The target was a RanBD1 domain-containing protein from Wallemia.

Target sequence: MVMKEMENVTKLHMQSKNGGWELYEGSSTKEAQEPLYIAEKGDSDDDNCCIKFTDRSSTVIARSSMPKMLAKRDSHITLFLGTENYTLNKQAWWKTQRNFTSCDGIDCSVIRVVRGFLQIVNSLNNHVLATFTYSHWSKKKLGVIRLYSAENLSDADKVLFTLVLSIMAKLERQRQLEVVL

Starting minibinder sequence: DKKRVFRELARQAGGDPAELRAAKALFERLFGPMSEAEAELFFDLAEAYSNNNRLYIEALEDDLEEMFDD

All structures and binding effects described here were computed and would need confirmation by experiment.

The first variant combined E47Y, L55V, E58R and E66Q. In the starting binder, Glu47 in helix 3 grazed the target's Val114. In helix 4, Leu55 rested against target Val128 and Tyr148, Glu58 brushed Met6, and Glu66 formed a salt bridge with Lys141. The variant underperformed severely in silico and could not be placed reliably on the target. A shorter hydrophobic side chain and a lost charge pair were plausible causes, but the edits could not be judged separately. The starting design remained the template, the best design so far.

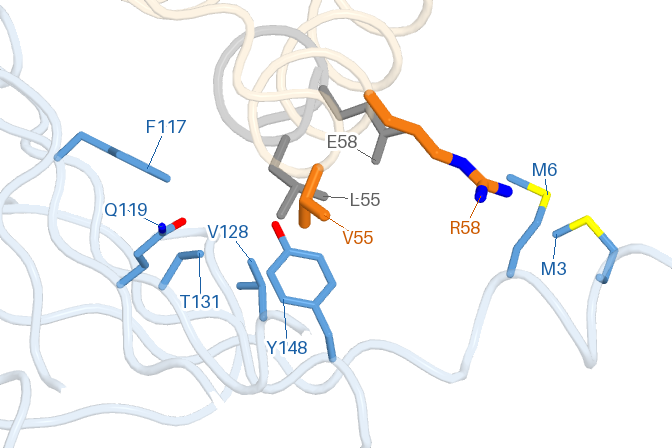
Binder edits L55V and E58R near target Met6, Val128 and Tyr148, with old side chains in gray, new ones in orange and target residues in blue. The close-ups each come from a single predicted structure, whose polar contacts are dashed; only those that persist from model to model count as bonds in the text.

L41N changed a leucine in binder helix 3 that lay against the target's Trp137. It was predicted to impair binding and was dropped. Asn41 touched target His136 instead, and binder Asp63 gained a salt bridge with target Arg146. That new charge pair apparently did not make up for taking a nonpolar side chain away from the tryptophan ring.

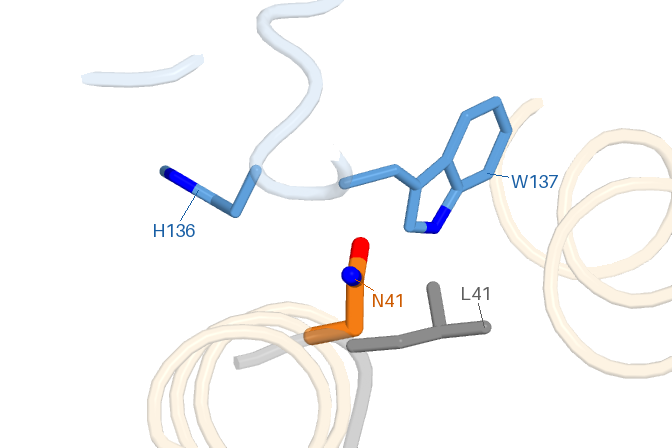
L41N beside target His136 and Trp137.

E40S shortened the neighboring binder residue, a glutamate that leaned on target His136 and Trp137. This variant outperformed the template in silico and replaced it. Ser40 still touched Trp137, so a long side chain was not needed for that contact. The smaller, uncharged residue may have eased crowding or avoided partly burying a carboxylate against the target's loop.

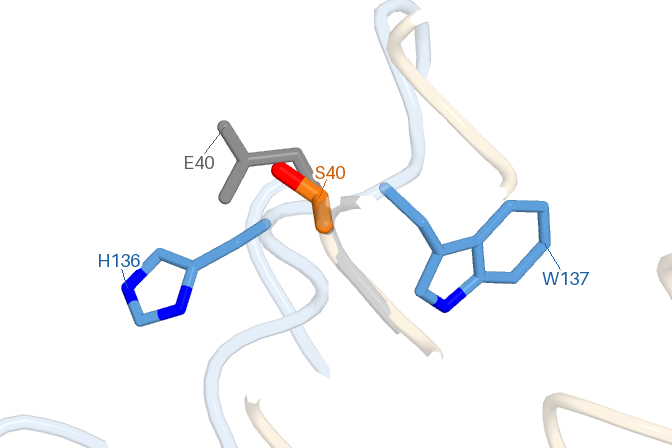
E40S beside target His136 and Trp137.

D62E lengthened an acid in binder helix 4 that formed salt bridges with Lys11 and Arg146, both on target strands. The edit was predicted to be beneficial and joined E40S in the template. Glu62 kept the same partners, while binder Leu55 lost a contact with target Phe117. The contacts alone did not explain the gain, though the extra methylene may have let the carboxylate reach the basic residues with less strain.

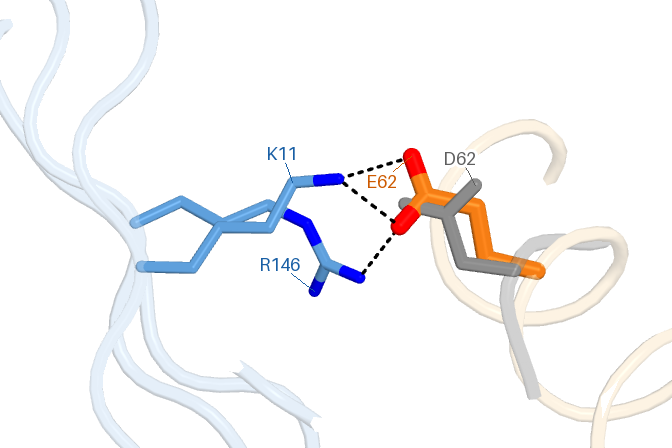
D62E with target Lys11 and Arg146.

A59E, E62Q, D63Y and E66M were made together along binder helix 4. Ala59 had sat against target Thr133, Glu62 had paired with Lys11 and Arg146, Asp63 had touched and hydrogen-bonded to Trp137, and Glu66 had contacted Trp137 and paired with Lys141. The set was predicted to be highly damaging, gave no dependable bound structure, and was rejected. Removing acids that faced basic residues probably hurt, as might placing a charge in the small space Ala59 had filled.

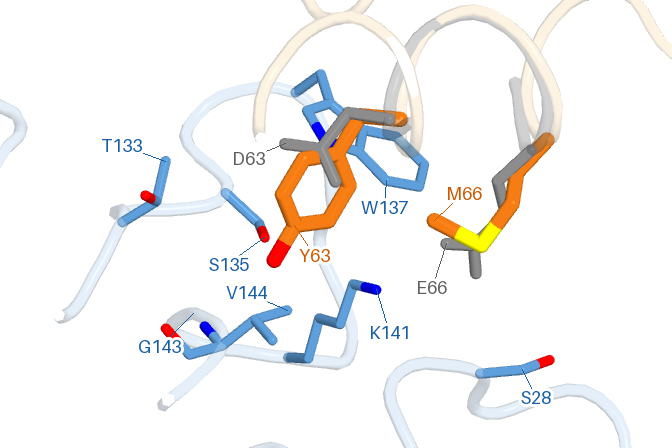
D63Y and E66M laid onto the template's pose, near target Ser135, Trp137 and Lys141.

L41N was then made in the template carrying Ser40 and Glu62, where binder Leu41 still rested on target Trp137. Binding was predicted to suffer greatly, and leucine stayed. Asn41 only skimmed His136 and Trp137. Binder Asp63 also lost its hydrogen bond to Trp137, and Glu66 its contact with that residue. This suggested that Leu41 helped hold the tryptophan where helix 4 could engage it.

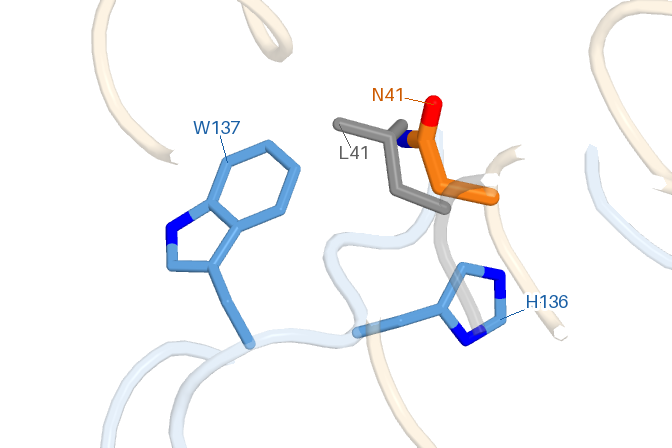
L41N in the Ser40 and Glu62 background, with target His136 and Trp137.

The next variant carried N53K, A59T, L60E and E62Y. Asn53, in the loop between binder helices 3 and 4, had touched target Phe117. Ala59 had met Thr133, Leu60 had just reached it, and Glu62 had bridged to Lys11 and Arg146. The variant fell far below the template in silico and was discarded, with no credible placement on the target. Tyrosine could not supply the negative charge of Glu62, but the other edits may also have contributed.

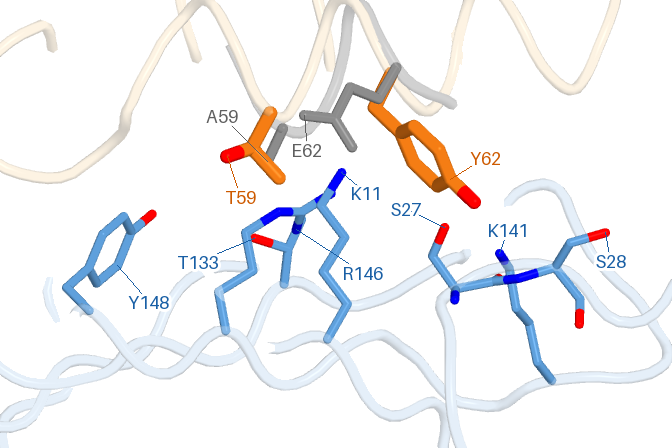
E62Y and A59T laid onto the template's pose, near target Lys11, Thr133 and Arg146.

N51S, L55I, Y56L and M67A formed another set. Binder Asn51 had lightly touched target Val114, Leu55 had nestled against Val128 and Tyr148, Tyr56 had covered Val114, Gly116, Phe117 and Thr133, and Met67 had lain against Trp137. Together the edits were predicted to be strongly deleterious, and none was kept. The bound arrangement was too uncertain to assign contacts. Because positions 55, 56 and 67 all received hydrophobic replacements, size and shape seemed to matter beyond nonpolar character alone.

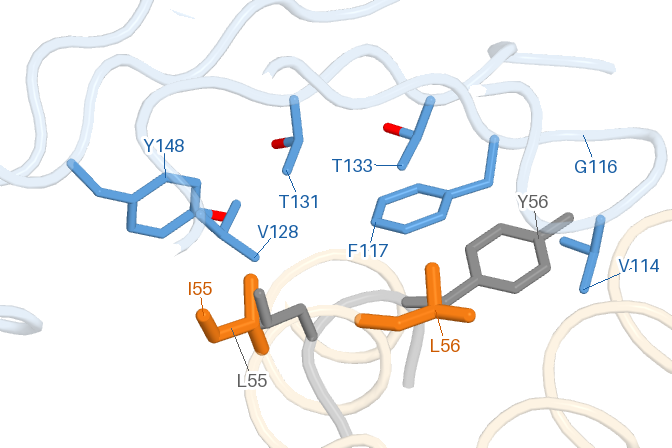
L55I and Y56L near target Val114, Phe117, Val128 and Tyr148.

D63E extended the binder aspartate in helix 4 that touched target Trp137 and hydrogen-bonded to it. The variant underperformed in silico, leaving the template unchanged. Glu63 preserved both interactions and added a salt bridge with target Lys141. Binder Leu60 gained contact with Trp137, while Glu66 lost it. These contacts offered no clear reason for the decline, and they showed that an added salt bridge need not improve a prediction.

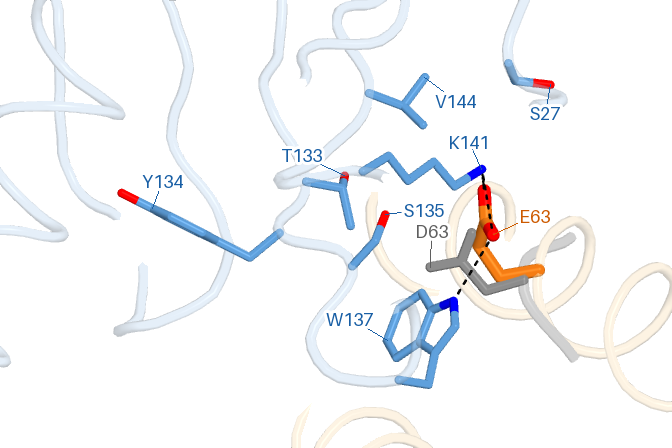
D63E near target Ser135, Trp137 and Lys141.

L41I swapped the binder leucine lying against target Trp137 for its isomer. This was predicted to weaken binding and was not adopted. Ile41 still touched Trp137, so any difference was subtler than a lost contact. Isoleucine branches closer to the backbone, which may have suited the helix or the face of the ring less well.

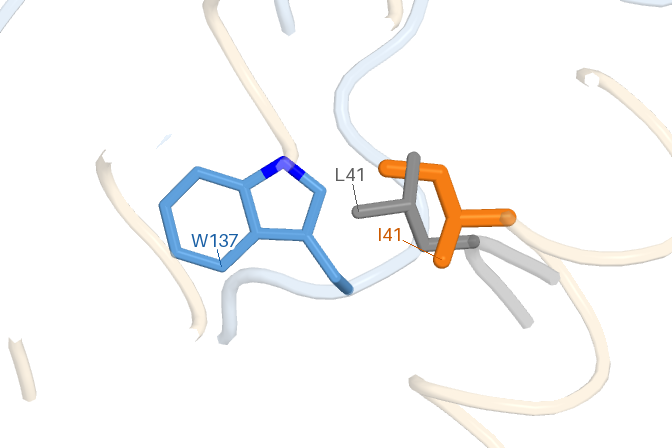
L41I beside target Trp137.

Y56M replaced only the tyrosine in binder helix 4 that spread across target Val114, Gly116, Phe117 and Thr133. The predicted effect was a severe impairment of binding, so tyrosine was retained. No trustworthy complex emerged. A flexible methionine presumably could not match a broad, flat ring over the surface left open by a glycine, an interpretation also consistent with the earlier set containing Y56L.

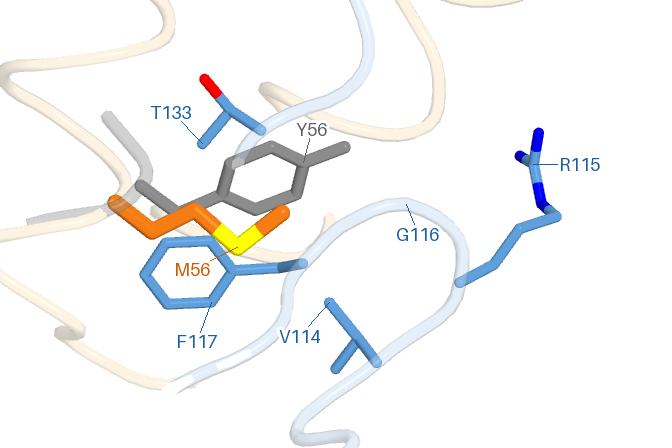
Y56M near target Val114, Gly116, Phe117 and Thr133.

D63W put a large aromatic residue in place of binder Asp63, which lay against target Trp137 and hydrogen-bonded to it. The variant underperformed by a wide margin in silico and was set aside. Its position on the target was unresolved. Tryptophan was probably too bulky here and lacked a carboxylate to accept hydrogen bonds, as did the tyrosine tried earlier in combination.

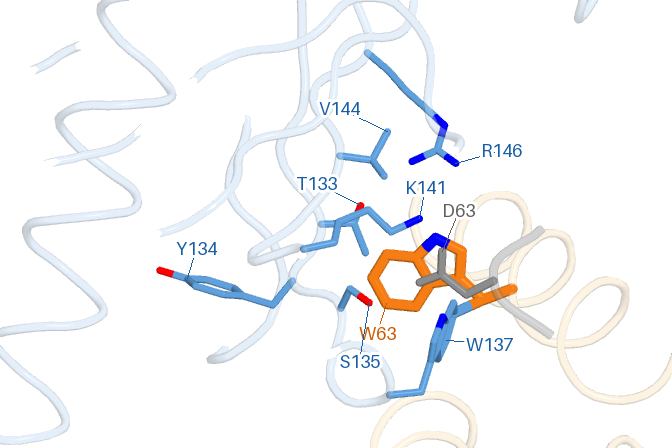
D63W near target Tyr134, Ser135, Trp137 and Lys141.

L41I, L55E, A59I and E66R were combined next. Binder Leu41 had contacted target Trp137, Leu55 had met Val128 and Tyr148, Ala59 had abutted Thr133, and Glu66 had touched Trp137 while pairing with Lys141. Predicted to be very damaging, the combination yielded no reliable binding mode and was abandoned. Beyond the known computed cost of L41I, likely liabilities included a charge on a hydrophobic patch, added bulk against Thr133, and a positive residue facing a lysine.

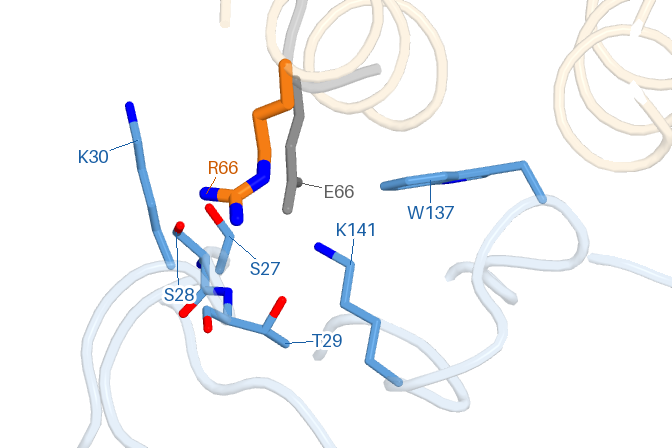
E66R laid onto the template's pose, near target Lys30, Trp137 and Lys141.

Another variant brought together E38M, D63E, F68A and D70N. Binder Asp63 had touched and hydrogen-bonded to target Trp137, whereas Glu38 in helix 3 and Phe68 and Asp70 in the C-terminal tail had made no persistent target contact. The combination was predicted to be advantageous and became the template.

Met38 now lay against Trp137. Glu63 fitted along target Ser135, His136 and Trp137, hydrogen-bonding to the backbone of the latter two and to the His136 side chain, while its own backbone bonded to Trp137. Ala68 and Asn70 still had no lasting target contact. Binder Leu41 gained contact with His136, Ser40 lost a contact it had made there, and Glu66 left Trp137. Since D63E alone had underperformed, the gain depended on at least one accompanying edit. Met38 may have helped settle the loop against Glu63, but no variant isolated its role.

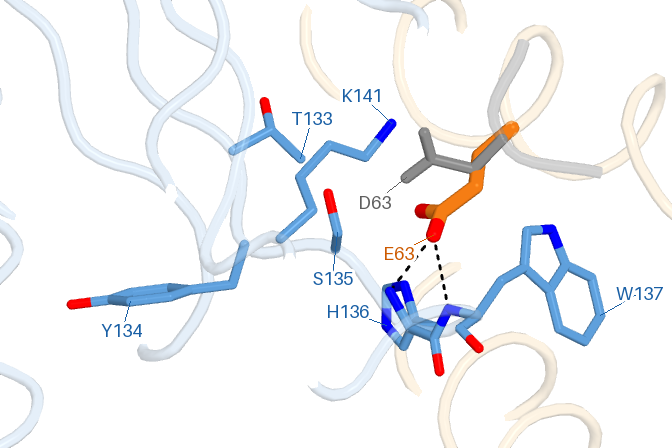
D63E in the combined variant, with target Ser135, His136 and Trp137.

L41N was tested in this template, where binder Leu41 touched both target His136 and Trp137. It was predicted to be deleterious and was not carried forward. Asn41 contacted only Trp137, while binder Ala37 and Ser40 picked up His136. Glu63 gained a hydrogen bond to target Ser135 but lost its close packing there and its hydrogen bonds to the His136 backbone and side chain. Leucine again appeared to support the polar contacts made by helix 4.

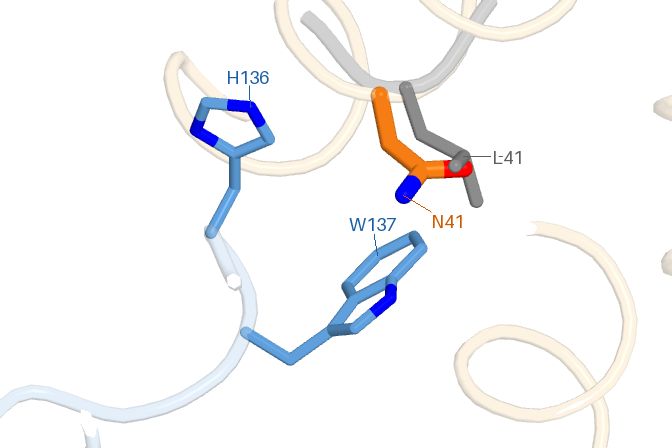
L41N in the Met38 and Glu63 background, with target His136 and Trp137.

D1S changed the binder's N-terminal aspartate, which had no sustained contact with the target. It was predicted to be essentially neutral, and the template stood. Ser1 made no lasting contact either, as expected for a position away from the interface.

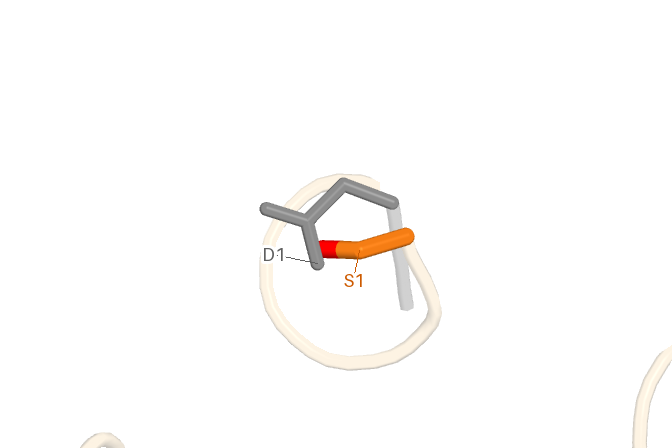
D1S, with no target residue close enough to be drawn.

The best design overall carried E38M, E40S, D62E, D63E, F68A and D70N. It far outperformed the starting design in silico, and its interface was predicted with confidence.

Final sequence: DKKRVFRELARQAGGDPAELRAAKALFERLFGPMSEAMASLFFDLAEAYSNNNRLYIEALEEELEEMADN

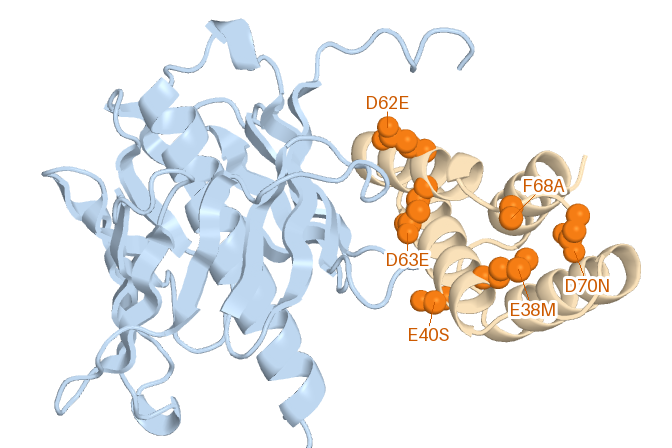
The final complex, with the target in pale blue, the binder in pale orange and side chains that differ from the start as orange spheres.

The predictions favored a binder that surrounded target Trp137 with nonpolar side chains, here Ala37, Met38, Leu41 and Met67. Leucine at binder position 41 did better than asparagine or isoleucine, and a small serine did better than glutamate at 40. Acids supplied the polar contacts to the same loop, with Asp44 hydrogen-bonding to target His136 and Glu63 engaging His136 and Trp137, although glutamate at 63 was favored only alongside other edits.

Elsewhere, the predictions favored the aromatic ring of binder Tyr56 over target Val114, Gly116, Phe117 and Thr133, flanked by Glu47 and Asn53. Glutamate was preferred to aspartate at binder position 62, opposite target Lys11 and Arg146. Leu55 against target Val128 and Tyr148 and the small Ala59 against Thr133 seemed worth keeping, as did Glu66, though these were changed only in combinations and Glu66's salt bridge was not among the final contacts. The computed results argued against losing the ring at 56, placing a polar or β-branched residue at 41, putting a bulky aromatic at 63, or stripping acids from the face of helix 4 that met the target's basic residues.